User: Which surface of the bacterial ribonuclease VapC does this 71-residue minibinder cover?

Target: MVRYWDTSAVVPLVIDEPETARAKRLADEDPAIAAWWATRTECISALARLRRDGKINSEDEARTRRLLLQLAGQWTEIAPGRRLRERAERLLAVHPLRAADAFQVAAALLWARGKTAGRGFVSFDDRLRKAAAREGFDVLPENGPA

Starting binder: RKELTLYVDGVDFRSRNPEAMREQLPFLFPDGNFSGLRTPDDEDDDDLDDEERAARGEAALERFERELEAQ

Model: It covers an exposed strand, target T76 to I78, and a neighboring patch around L110, W111 and R113. The binder's second strand pairs with the target's backbone, while its first helix and nearby loops meet the patch. All structures and binding outcomes here are computed predictions, not measurements.

User: What happens with binder substitutions D9N, F13Y and Q24F?

Model: D9 forms a salt bridge with target R113 and a backbone hydrogen bond to R83. F13 rests on T76, I78 and W111, and Q24 contacts V2 and hydrogen-bonds to W111. The mutant scores far below the start. Y13 gains a hydrogen bond to the L110 backbone and F24 lies against V2, T76 and W111, but neutral N9 loses the salt bridge, a plausible cost.

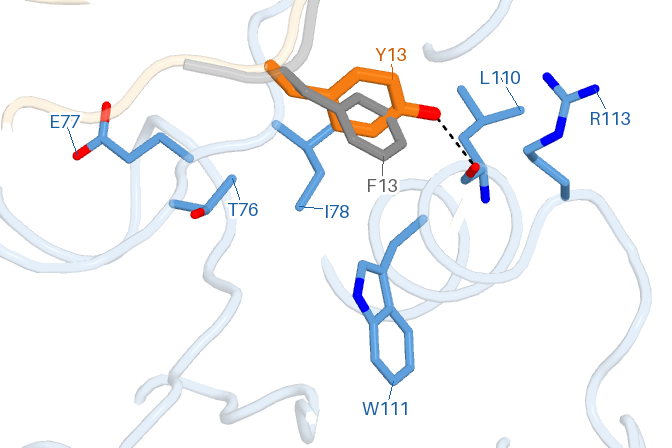
F13Y is shown near target I78, L110 and W111, with the old side chain gray, the new orange and target residues blue. Dashes in these pictures mark polar contacts in a single prediction; a bond that most other predictions lack is treated as absent in the text.

User: And F13Y with N17Q?

Model: Besides F13's hydrophobic contacts, this alters a loop residue that only grazes target Q74. The pair scores far below the start. No reliable bound arrangement is predicted, so contacts cannot explain why.

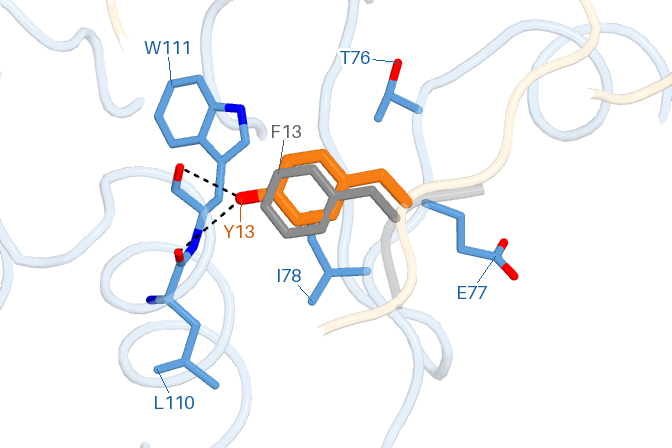
F13Y is shown with target T76, I78, L110 and W111.

User: How about E23A, F27A and F34Y?

Model: In the binder's first helix, E23 brushes target M1 and F27 brushes R119, while loop residue F34 has no lasting contact. This mutant scores above the start and becomes the running best. A27 nestles against V2 and makes a backbone hydrogen bond to R119, and binder L28 gains W111. A23 only skims V2, and Y34 still makes no lasting contact. Smaller side chains may let the helix settle closer, though no substitution is tested alone.

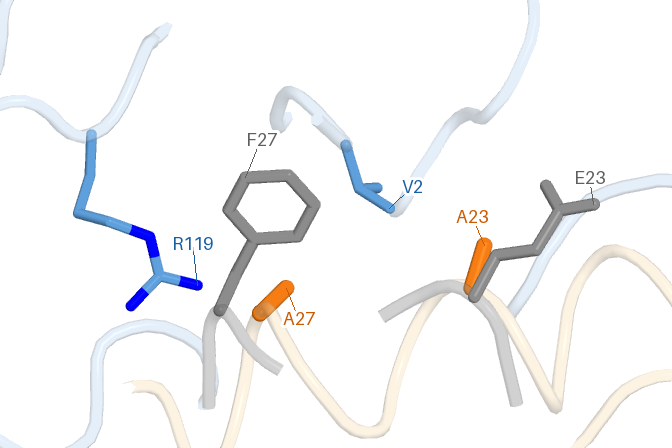
F27A and E23A are shown near target V2 and R119, with the old binder laid onto the new pose.

User: From there, what do V8I, S15P and R16G do?

Model: V8 leans on target R113, S15 touches T76 and hydrogen-bonds to the W75 backbone, and R16 is marginally near G73. The result falls far below the running best. I8 keeps its contact and G16 pairs with the W75 backbone, but P15 loses serine's bond and A27 leaves V2 and R119. Proline, with neither a hydroxyl nor a backbone NH, probably suits this strand poorly.

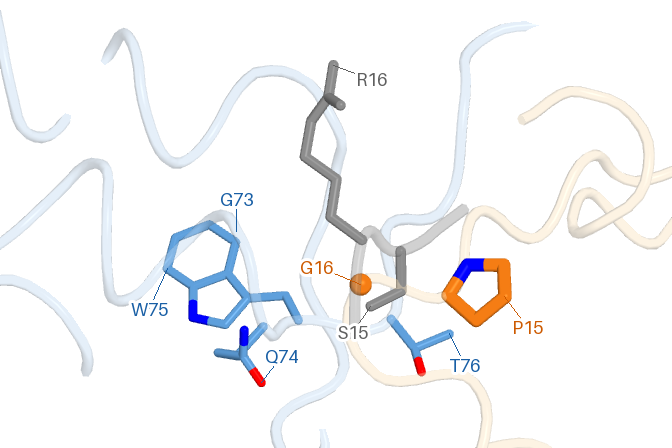
S15P and R16G are shown beside target G73 to T76.

User: What about D12W and Q24L?

Model: D12 pairs backbone to backbone with target A79, and Q24 now contacts V2 and T76 while hydrogen-bonding to W111. These score below the running best. W12 keeps the pairing but adds nothing for its bulk, and L24 retains only T76. Losing touch with W111 may account for part of the drop.

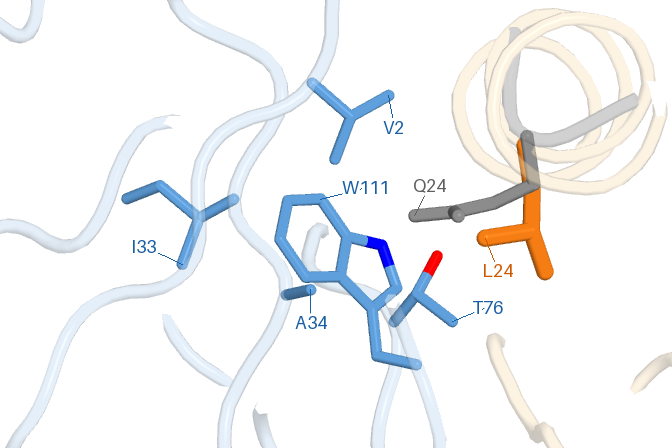
Q24L is shown among target V2, A34, T76 and W111.

User: And F13Y together with Q24M?

Model: In the running best, F13 sits on target I78 and W111, and Q24 spans V2, T76 and W111. The mutant scores far above it and takes its place. Y13 keeps those ring contacts, adds L110 and hydrogen-bonds to its backbone. M24 lies against T76 and W111, and binder N17 gains a hydrogen bond to the Q74 backbone. Tyrosine's hydroxyl seems to anchor the ring, while flexible methionine may fit where branched leucine does not. Since F13Y also appears in two poor mutants, the credit belongs to the pair in this background.

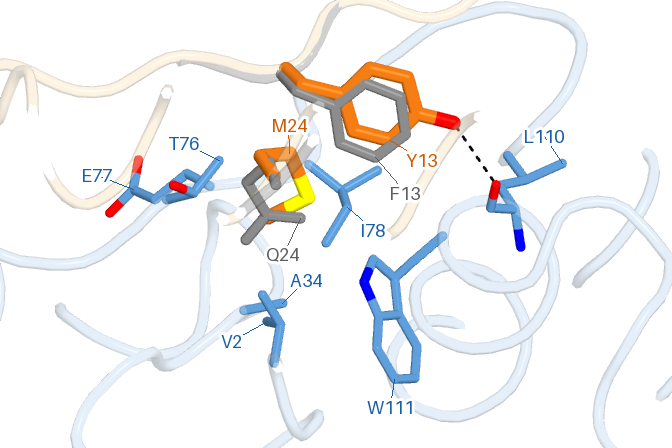
F13Y and Q24M are shown with target T76, I78, L110 and W111.

User: With those carried forward, how do R14H and F29E fare?

Model: R14 pairs with the backbone of target E77 and rests on A79, and F29 lies against R113. They score far below the running best, without a dependable docking model. Glutamate might seem a natural partner for arginine, but it removes an aromatic face that R113 can lie against. R14H could equally be responsible.

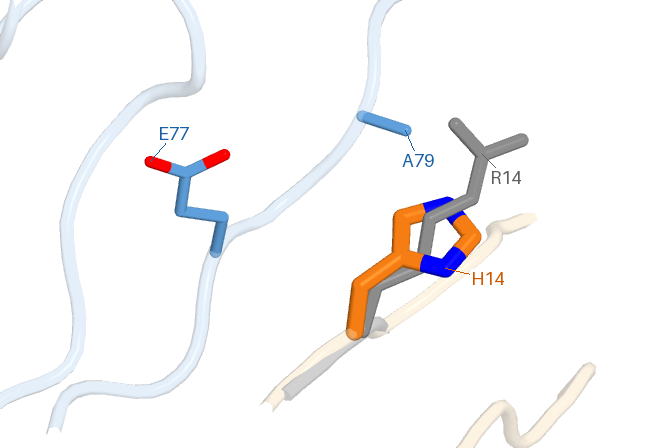
R14H is shown beside target E77 and A79.

User: What of P30R and Y34R?

Model: Binder P30 hardly reaches target R119, and Y34 has no persistent partner. This mutant lands far below the running best. R30 presses against R119, putting positive charges together, R34 finds no partner, and Y13 loses its packing against L110. Repulsion is a likely cause, perhaps compounded by a looser loop without proline.

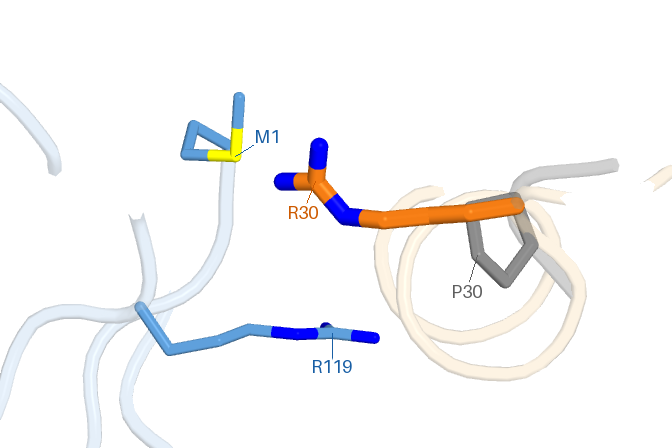
P30R is shown near target M1 and R119.

User: Suppose the substitutions are D9E, N17G and F29Q?

Model: D9 bonds to target R83 and R113, F29 covers R113, and N17 now touches Q74 and hydrogen-bonds to its side chain and backbone. The combination scores far below the running best, and its placement is uncertain. Glutamate preserves the charge, but glycine cannot make asparagine's side-chain bonds and glutamine has no ring, so several supports may weaken together.

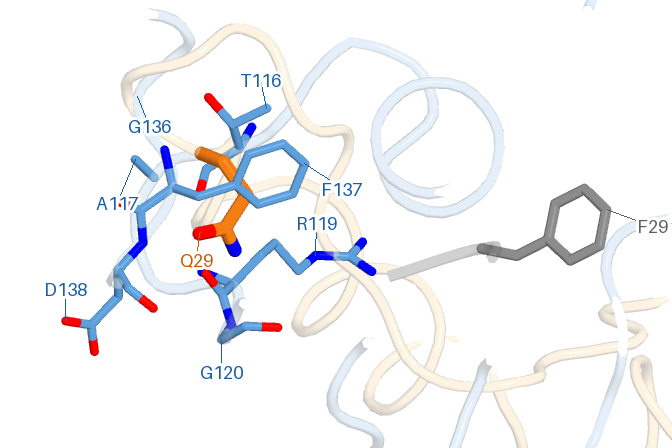
F29Q is shown near target T116, R119 and F137, with the mutant laid onto the earlier design's pose.

User: How do N17H, A23N and L28V compare?

Model: N17 holds target Q74, and A23 lightly touches V2 and A32. L28 lies on W111 and R113, with a backbone hydrogen bond to the latter. The mutant scores far below the running best. No trustworthy complex emerges, so I can only suggest that valine is too short and less suited to a helix, or that histidine disturbs the bonds to Q74.

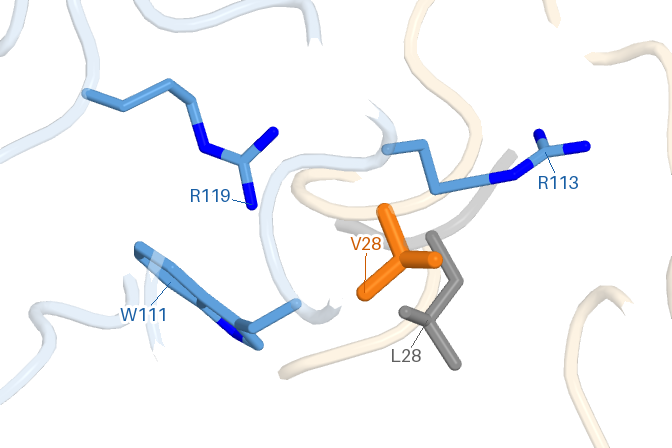
L28V is shown with target W111, R113 and R119.

User: What if R14H comes with S15T?

Model: Both sit in the binder's pairing strand, R14 against target E77 and A79, and S15 against W75 and T76. Together they score far below the running best. Their hydrogen bonds survive, but H14 loses A79, Y13 loses its packing on L110, and A27 leaves V2. Even with the strands still paired, a small shift may loosen the packing elsewhere.

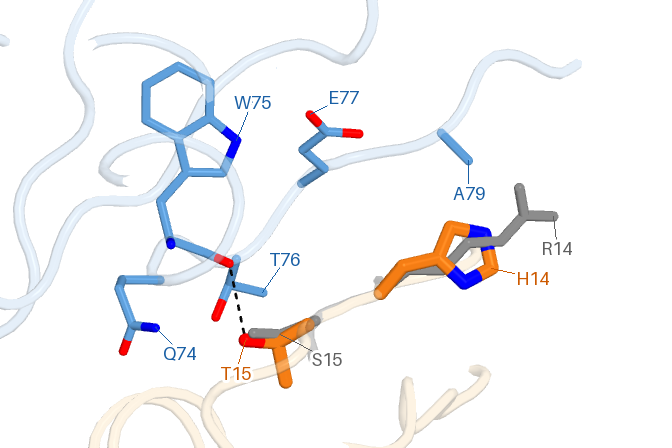
R14H and S15T are shown along target Q74 to E77 and A79.

User: And D9P, D12N and A27E?

Model: D9 engages target R83 and R113, D12 pairs with A79, and A27 meets V2 and R119. This set scores far below the running best, with no credible binding geometry. Proline cannot form the salt bridge, and glutamate may crowd the space beside V2, but the individual effects are unresolved.

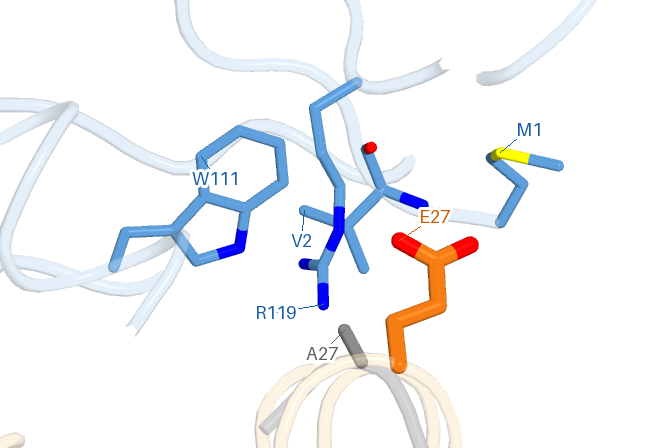
A27E is shown near target V2, W111 and R119, with the mutant laid onto the earlier design's pose.

User: What does D9S do alongside S15T?

Model: D9 supplies the charge facing target R113, and S15 contacts W75 and T76. The outcome is far below the running best. S9 keeps the backbone bond to R83 but loses the salt bridge, and T15 keeps W75 but not T76. Binder V8 leaves R113 and Y13 lets go of L110 entirely, which new backbone bonds from R16 to G73 and S35 to R113 apparently cannot offset. Both S15T mutants lose Y13's packing on L110, hinting that threonine's branch shifts the strand.

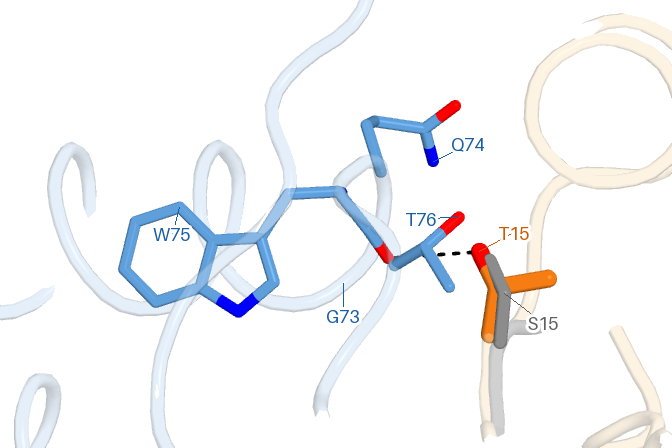
S15T is shown beside target G73 to T76.

User: How about G10R, Y13P and D31N?

Model: G10 and D31 make only glancing contact with target R83 and K115, respectively, whereas Y13 sits among I78, L110 and W111. The mutant scores far below the running best and cannot be placed with confidence. Proline removes the ring and hydroxyl and probably distorts the strand, while R10 could repel R83.

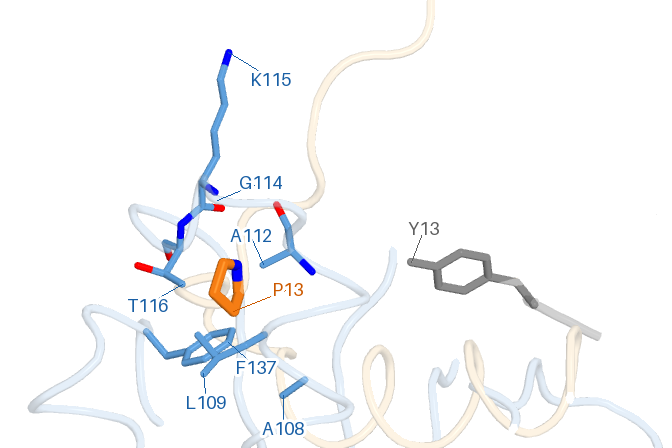
Y13P is shown near target L109, A112 and K115, with the mutant laid onto the earlier design's pose.

User: What follows from D9L, R14Y and L28I?

Model: D9 bonds to target R83 and R113, R14 lies along E77 and A79, and L28 covers W111 and R113. These substitutions score far below the running best. The model settles on no convincing arrangement, though losing the negative charge and changing leucine's shape could both weaken the predicted hold on R113.

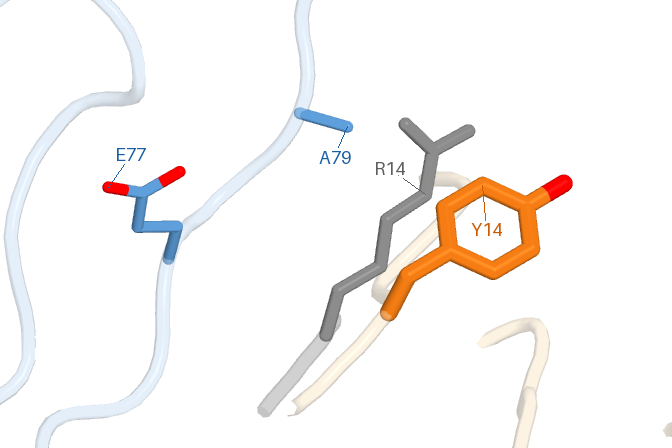
R14Y is shown with target E77 and A79, with the mutant laid onto the earlier design's pose.

User: And N17K, F29Q and D31W?

Model: N17 hydrogen-bonds to target Q74, F29 rests against R113, and D31 just reaches K115. Against the running best, this mutant scores far below, and where it would sit is unclear. Every mutant replacing N17 or F29 lacks a reliable pose, suggesting that both matter, although neither is changed alone.

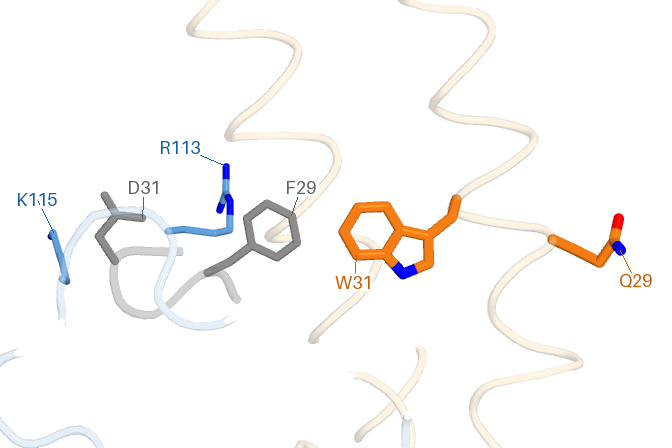
F29Q and D31W are shown near target R113 and K115, with the mutant laid onto the earlier design's pose.

User: Which design is best overall?

Model: The one carrying F13Y, E23A, Q24M, F27A and F34Y. It scores far above the start, and its interface is predicted with confidence.

Final binder: RKELTLYVDGVDYRSRNPEAMRAMLPALFPDGNYSGLRTPDDEDDDDLDDEERAARGEAALERFERELEAQ

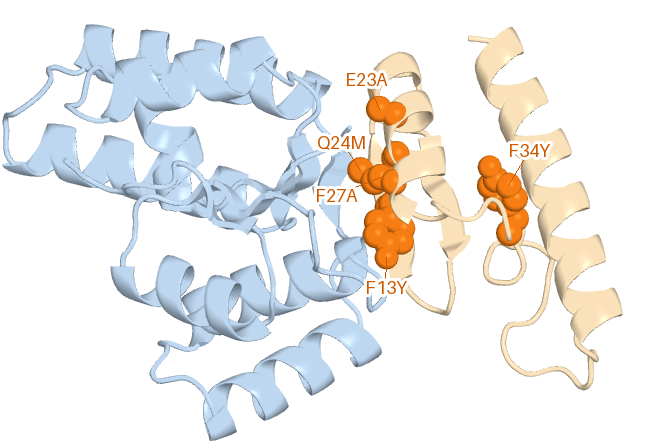
The final complex is shown with the target pale blue, the binder pale orange and side chains that differ from the start as orange spheres.

User: So what does this target want from a binder?

Model: The predictions favor a strand whose backbone at binder positions 12 and 14 pairs with target A79 and E77. Along it, they favor V11 against R83 and L110, tyrosine at 13 to fill the I78, L110 and W111 patch and bond to the L110 backbone, arginine at 14 and a small serine at 15. Just beyond, N17 supplies an amide for Q74.

In the helix, they favor flexible, hydrophobic methionine at 24 against T76 and W111, small alanines at 23 and 27, and leucine at 28. Target R113 is best surrounded by the negative charge of D9 and the nonpolar surfaces of V8, L28 and F29.

They disfavor proline in the pairing strand, threonine at 15, positive charge at 30 beside target R119, and replacing D9, R14, N17, L28 or F29. Because every mutant combines substitutions, each preference for a single position remains an inference.